Designing a nanobody against a bacterial cyclase

The target is a bacterial cyclase with this sequence: MANYLLIRHKVRDFPEWKRGYDAHLPKRLEAGLTEKYLLQGAGDPNQVVLFFEAEDSSRAKAFVESADLRETMQKVGVVDKPDIHFLTG

The starting nanobody, numbered sequentially rather than by an antibody scheme, is: QVQLVESGGGLVQAGGSLRLSCAASGFTGSLDYMAWFRRAPGKEREFVAAIYWDTGTTFYTDSVKGRFTISRDHAKNTVSLQMNSLRPEDTAVYYCATNDSADRKKYWGQGTRVTVSA

Modelled complex:
């Protein structure tokens, strides 16, 4: 069974958020995450959906719960409470 | 299917240098990034360095900053890791990794062994 992580959140400004997202690459790589999709709402370019494959569900959970991710989301302009789902398939 | 081939590993004394290379082939889209990881005996695999393929922006884990340099060659589809001032704690199998934008999968090389003797 493969492990996946789905995150949906709204951002203040997609280009600003994207720069911060790209700069955060080392942390995603350390967490064992591979970006499968980065999507924007068809009617709202500031609604962002991320879908990752995860090497390990425990490392993915640690990343999601980390102070680093919480601080990064605030810094890059995430403006609502993210929906976060750990999935298998 | 993407294939990654590492080379350049070997035995070196502390303070020495090695240059690792990773050649990518078989991708159908573009590469997003190329990265180096390492796994030391008895430890989990850890991130070492990465470079965004298009922009050339680089990242390093703290323990290698100032000693290791990652670079890429667009014409040869290769990434290199210049490792200077090597220490025994750099002893590990080094793996390159990438993803192909078309199939959105992560690919790993077979690894190349680096041994740094005191």
């Amino acid at each position: 069974m493969a492990n996946y992580l789905l995150i949906r959140h709204k951002v203040r400004d997609f280009p600003e958020w994207k720069r911060g997202y790209d700069a955060h690459l080392p942390k995603r790589l350390e967490a064992g995450l591979t970006e499968k999709y980065l999507l924007q709402g068809a009617g709202d370019p500031n609604q962002v959906v991320l879908f990752f494959e995860a090497e390990d569900s425990s490392r993915a959970k640690a990343f999601v719960e980390s102070a680093d991710l919480r601080e990064t989301m605030q810094k890059v302009g995430v403006v609502d409470k993210p929906d976060i789902h750990f999935l298998t398939g | 299917q993407v294939q990654l081939v590492e080379s350049g590993g070997g035995l070196v004394q502390a303070g020495g240098s090695l240059r690792l290379s990773c050649a990518a082939s078989g991708f159908t889209g573009s590469l997003d990034y190329m990265a180096w990881f390492r796994r030391a005996p008895g430890k989990e695999r850890e991130f070492v360095a990465a470079i965004y393929w298009d922009t050339g922006t680089t990242f390093y884990t703290d323990s290698v900053k100032g000693r290791f340099t990652i670079s890429r060659d667009h014409a040869k589809n290769t990434v290199s890791l210049q490792m200077n001032s090597l220490r025994p704690e750099d002893t590990a199998v080094y793996y390159c990794a990438t993803n192909d934008s078309a199939d959105r999968k992560k690919y790993w090389g077979q690894g190349t062994r680096v041994t740094v003797s005191a």

Every structure and every effect on binding described here is computed, not measured in an experiment.

Is K105N, in the binder's CDR3, a change I'd regret ordering? No, it improves predicted binding. The original lysine only grazes target K36, whereas the asparagine forms a hydrogen bond with it. The likely benefit is that a neutral polar group now meets the target's lysine in place of a second positive charge. K105N is kept, and this variant becomes the incumbent, the best design so far and the basis for further changes.

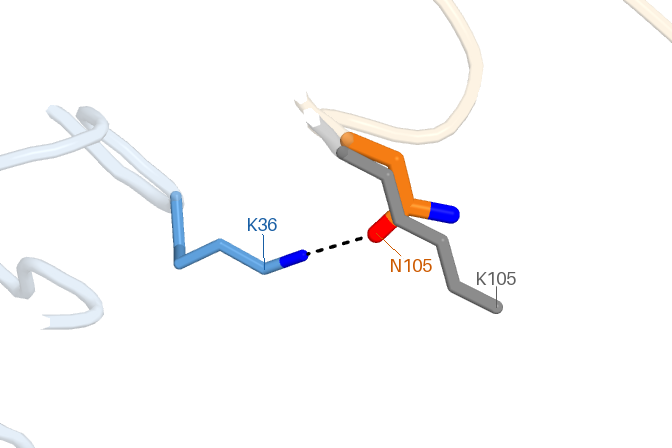
K105N is shown with target K36, with the old side chain gray, the new one orange and the target residue blue. Dashes in these pictures mark polar contacts in a single prediction; the text goes by what most predictions agree on, which may be fewer bonds.

Would you expect Y52M, in CDR2, to loosen the binder's hold on the target? Yes, the modelled hold loosens. Binder Y52 hydrogen-bonds to the backbone of target D22 and rests against D22 and L25, both in a helix. Methionine still touches D22, but it loses the hydrogen bond and the L25 contact. Either loss could contribute, and the incumbent keeps its tyrosine.

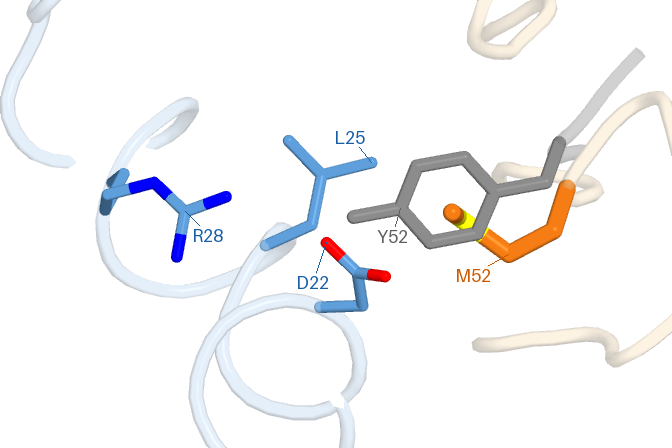
Y52M is shown with target D22, L25 and R28.

Is the Y52F variant predicted to bind the target more strongly? No, it appears to bind more weakly, and it is set aside. Phenylalanine preserves the ring and its packing against target D22 and L25, but has no hydroxyl to offer the D22 backbone. Since that group is the only difference between the two side chains, the result suggests that the hydrogen bond matters in its own right.

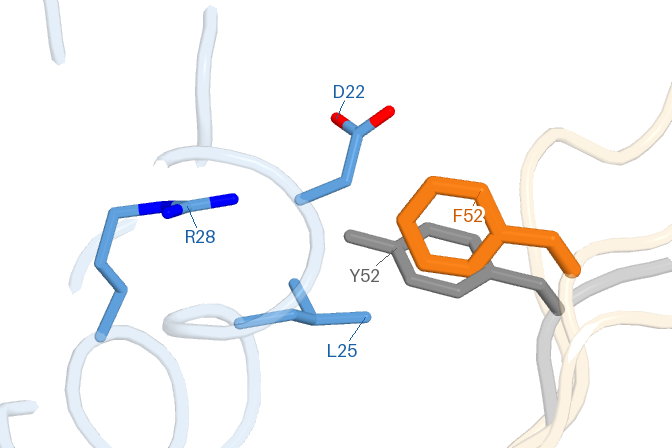
Y52F appears beside target D22, L25 and R28.

Does the Y52R variant bind the target less well than the incumbent? Yes, less well in the prediction. Arginine might seem a natural partner for the acidic target D22, but in the model it lies near target R28, another positive charge. The tyrosine's hydrogen bond and packing both disappear, and repulsion probably adds to the cost. Binder Y52 stays.

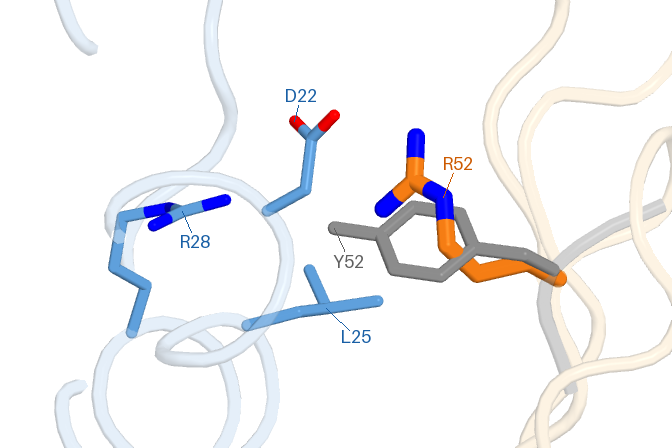
Target D22, L25 and R28 are drawn around Y52R.

Would I regret ordering R104D, a change in CDR3? Probably, as predicted binding gets much worse. In this comparison, arginine and aspartate both lie against target K36 and hydrogen-bond to it through their own backbone, so the contacts do not explain the drop. One possibility is that a negative charge is unwelcome beside a target strand that carries E35. The incumbent is unchanged.

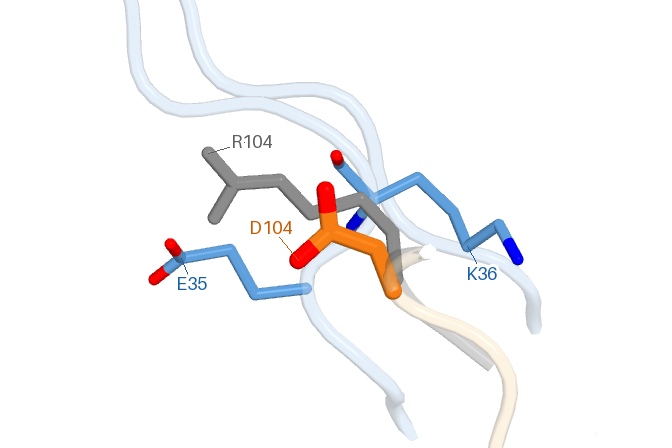
R104D is shown with target E35 and K36.

Would you expect D32E, in CDR1, to weaken the binder's grip? Yes, the computed grip weakens. Binder D32 has no consistent contact with the target. Glutamate carries the same charge one carbon farther out and comes near target E35. The extra reach seems to introduce repulsion without any compensating contact, and the change is dropped.

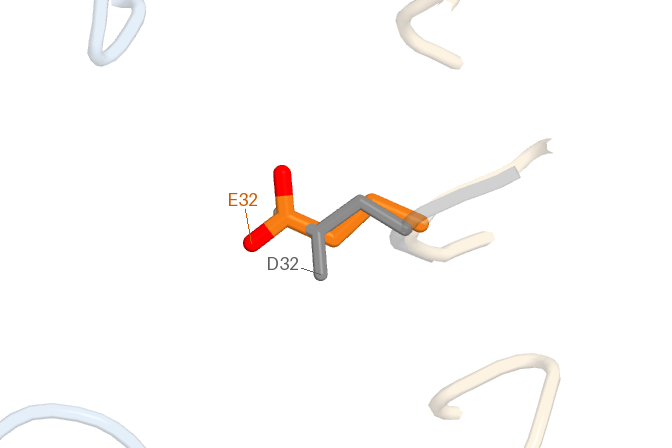
D32E is shown with no target residue close enough to be drawn.

Is the F59V variant, altered in CDR2, predicted to bind more strongly? No, it appears to bind far more weakly. In the incumbent, binder F59 spreads across target A23, L25 and P26, a nonpolar patch on the helix. Valine reaches only P26. It is hydrophobic too, but apparently too short to cover this surface, so phenylalanine remains.

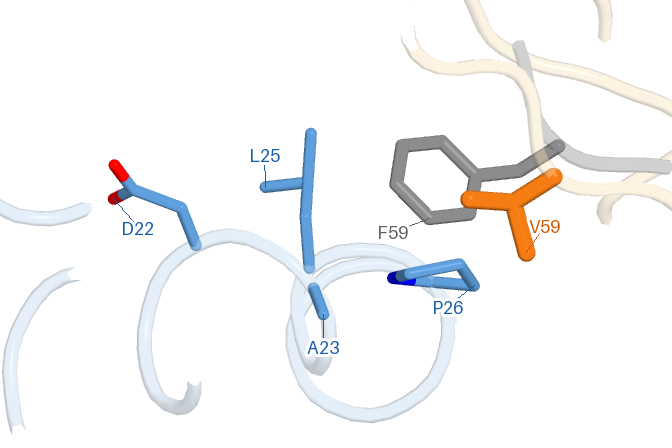
F59V is shown with target D22, A23, L25 and P26.

Does the variant with D103K, in CDR3, bind less well than the incumbent? Yes, it is predicted to bind less well. Binder D103 just brushes target K36, while lysine in its place makes no lasting contact. Opposite charges attract even without close packing, so the reversal may turn a loose attraction to K36 into repulsion. The aspartate is retained.

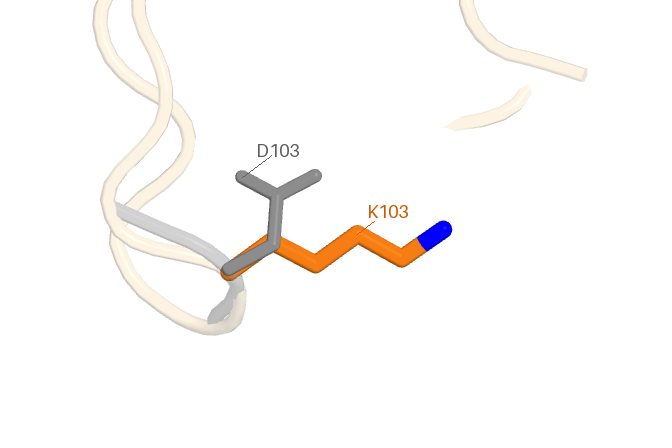
D103K appears with no target residue near enough to be drawn.

Is F59M something I'd regret ordering? Probably, because computed binding gets worse. Methionine reaches target L25 and P26 but gives up the contact that phenylalanine makes with A23. It covers more of the patch than valine does, which fits its smaller penalty, yet a flexible chain seems an imperfect substitute for the flat ring. The incumbent stands.

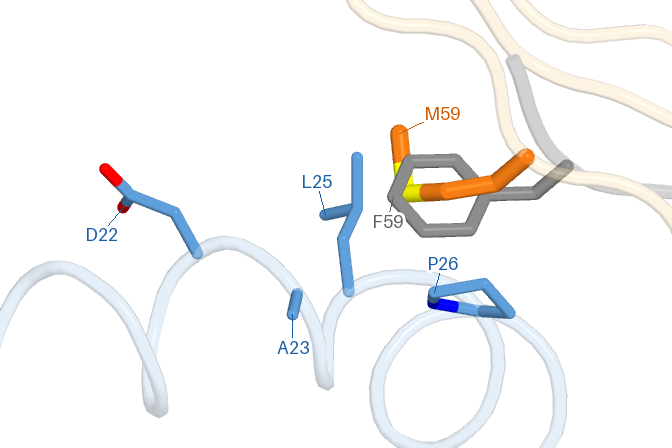
F59M appears beside target D22, A23, L25 and P26.

Would you expect N105W to loosen the binder's hold? Yes, the predicted hold loosens greatly. Binder N105 makes a hydrogen bond to target K36, but with tryptophan there the complex cannot be modelled with confidence, so no new contacts can be described. The bulky ring may simply not fit, although that is only an inference. Asparagine stays.

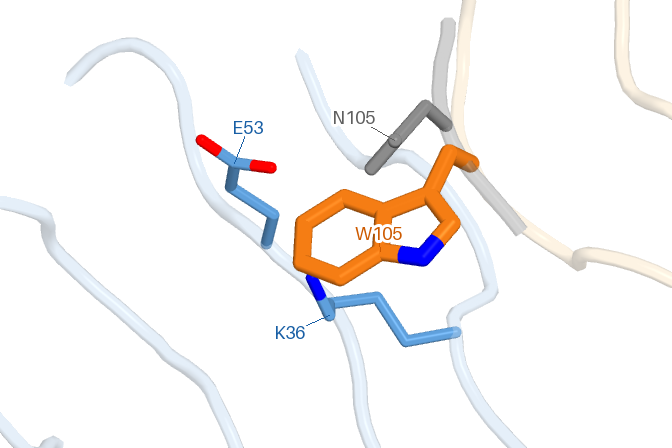
N105W is shown with target K36 and E53.

Is the Y52K variant predicted to bind more tightly? No, it appears to bind more weakly and is not kept. Lysine lies against target L25 but loses both the packing on D22 and the hydrogen bond to its backbone. Methionine, phenylalanine, arginine and lysine all lack that bond here and all fall behind, which suggests that the site favors a ring and a hydroxyl together.

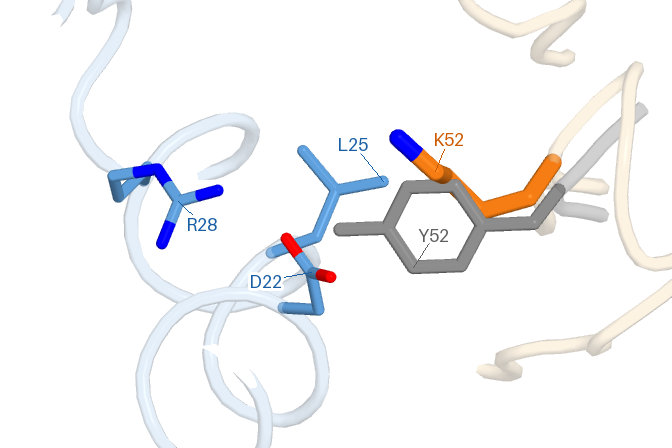
Y52K is drawn with target D22, L25 and R28.

Does the variant with S101R, in CDR3, bind less well than the incumbent? No, it is predicted to bind better. Neither serine nor arginine makes a consistent contact with the target, so the contacts leave the gain unexplained. Longer-range attraction to acidic target residues or an effect on the loop's shape is conceivable. S101R joins K105N in the new incumbent.

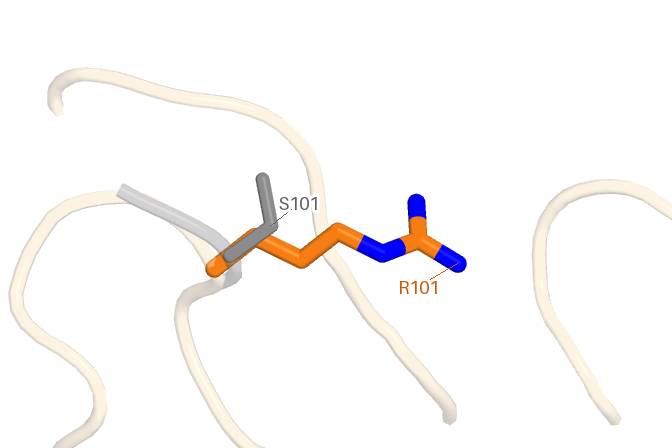
S101R is shown without target residues, as none is close enough to be drawn.

Would I regret ordering N99H, also in CDR3? No, predicted binding improves. Binder N99 only skims target T34 and E35, whereas histidine settles against E35 and hydrogen-bonds to its backbone. Farther along the loop, binder R104 gains a hydrogen bond to target Y37. The larger polar ring may both reach the strand better and help seat the rest of CDR3. The incumbent now carries N99H/S101R/K105N.

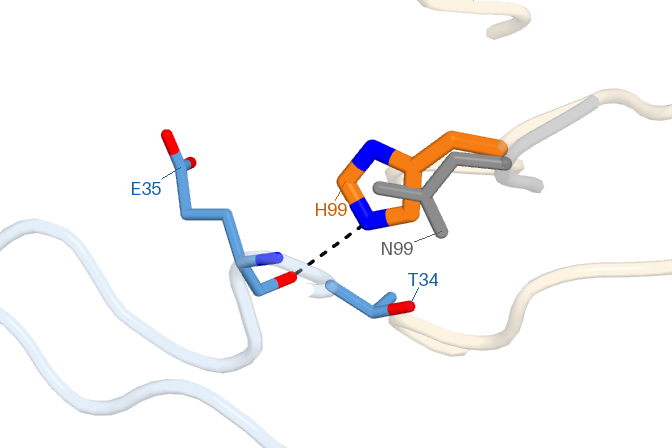
N99H is shown with target T34 and E35.

Would you expect F59W to loosen the hold on the target? Yes, the modelled hold becomes much looser. Tryptophan keeps the contacts with target A23 and P26 that phenylalanine makes in this incumbent, and even adds a hydrogen bond to the A23 backbone. These contacts do not account for the loss, though the larger ring may be hard to accommodate. An extra hydrogen bond does not guarantee a better design, and binder F59 stays.

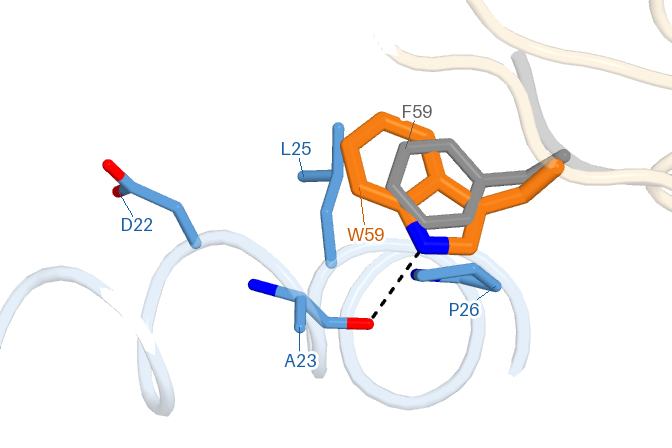
Target D22, A23, L25 and P26 are drawn around F59W.

Is the R104W variant predicted to bind more strongly? No, it appears to bind more weakly. Tryptophan still leans on target K36 and bonds to it through the binder's backbone. However, it loses arginine's hydrogen bond to the K36 backbone, along with both the packing and the hydrogen bond at target Y37. Bulk alone seems unable to replace arginine's reach, charge and hydrogen-bond donors, so the change is discarded.

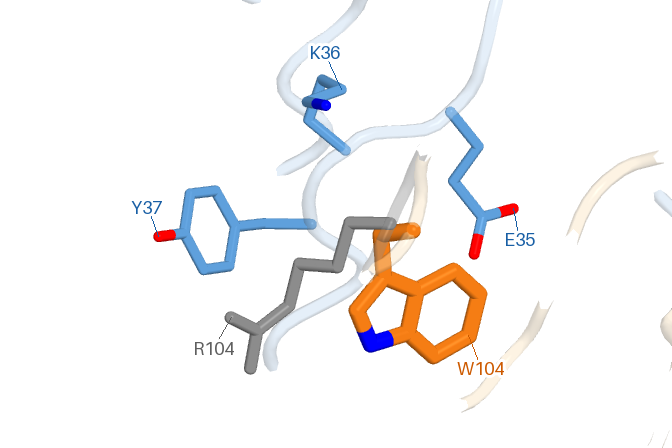
R104W is shown with target E35, K36 and Y37.

Does the variant with A50W, in CDR2, bind less well than the incumbent? Yes, far less well in the prediction. Binder A50 makes only glancing contact with target L25 and L29, which could look like a gap waiting to be filled. With tryptophan, though, no reliable bound arrangement emerges. There is probably too little room for so large a side chain, and alanine is retained.

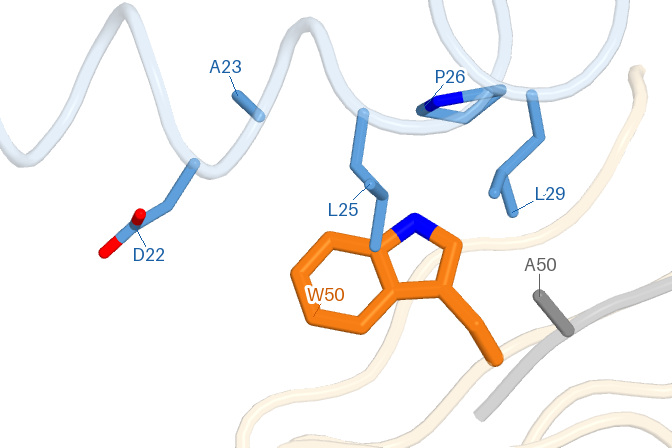
A50W is shown with target D22, A23, L25, P26 and L29.

Is F59M something I'd regret ordering now that the incumbent includes N99H and S101R? Probably, since predicted binding again gets worse. Phenylalanine sits against target A23 and P26, while methionine sits against L25 and P26. The hydrogen bond from binder R104 to target Y37 also disappears, hinting that a change at the helix can disturb contacts at the strand. The incumbent keeps F59.

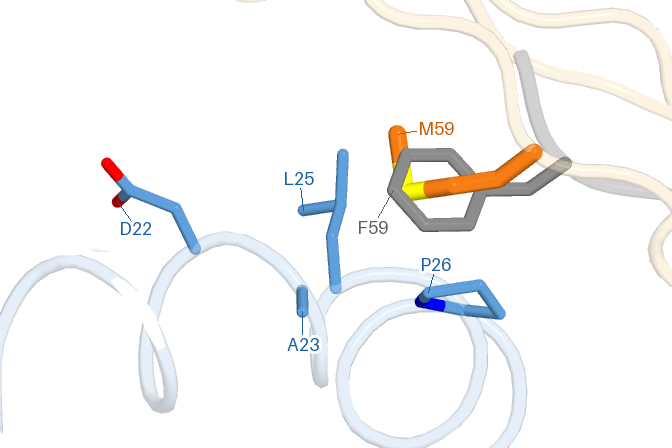
F59M is drawn with target D22, A23, L25 and P26.

Would you expect N105R to loosen the binder's hold? No, the predicted hold is about the same. Arginine only grazes target K36, where asparagine makes a hydrogen bond, and binder R104 loses its bond to target Y37. The contacts do not show what offsets these losses. The result also cautions against explaining the K105N gain by removal of positive charge alone. With no clear advantage, N105R is not adopted.

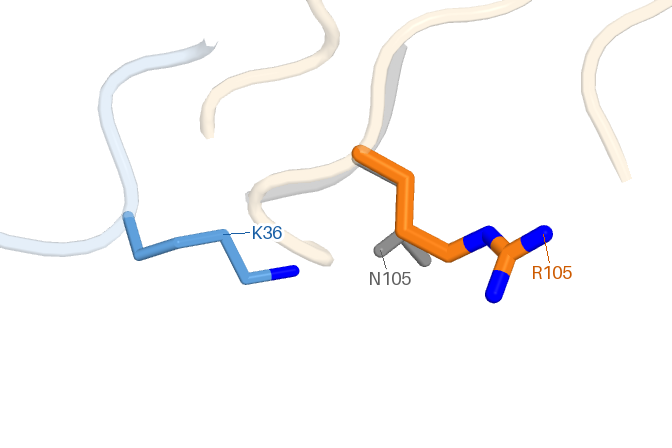
N105R is shown with target K36.

The best design overall carries N99H/S101R/K105N, all in CDR3. It is predicted to bind far better than the starting nanobody, and its interface is modelled with confidence.

Its sequence is: QVQLVESGGGLVQAGGSLRLSCAASGFTGSLDYMAWFRRAPGKEREFVAAIYWDTGTTFYTDSVKGRFTISRDHAKNTVSLQMNSLRPEDTAVYYCATHDRADRNKYWGQGTRVTVSA

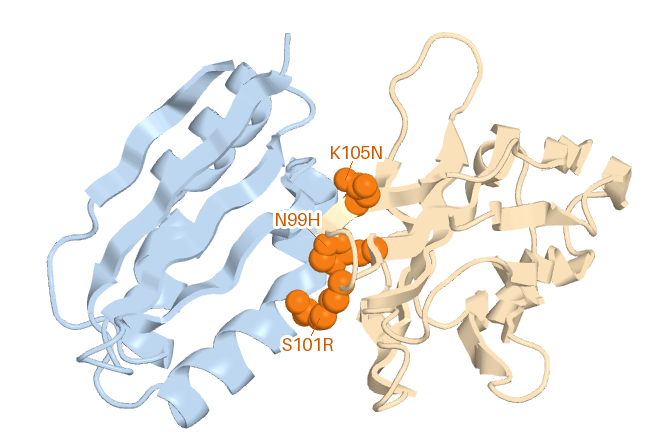
The whole final complex is shown with the target pale blue, the binder pale orange and the side chains that differ from the start as orange spheres.

Against the target's helix, the predictions favor aromatic side chains of a particular size. Binder position 52 does best with tyrosine, whose ring meets target D22 and L25 while its hydroxyl bonds to the D22 backbone. Position 59 does best with phenylalanine over target A23 and P26, ahead of smaller, more flexible and larger alternatives. Binder Y33, F37 and F47 add packing around target L29, although no step tests them.

Along the target's strand, the predictions favor side chains that can form hydrogen bonds: histidine at binder position 99 for the backbone of target E35, arginine at 104 for target K36 and Y37, and asparagine at 105 for target K36, with arginine at 105 doing about as well. Arginine at 101 also helps, without a steady contact. Binder R45 and K106, both untested, form salt bridges with target E55.

The predictions disfavor tryptophan at binder positions 50, 59, 104 and 105, charge reversal at 103 or 104, and changes that bring like charges together, as at position 32 near target E35 or position 52 near target R28. On balance, they favor preserving the aromatic fit on the helix while refining the polar side chains of CDR3.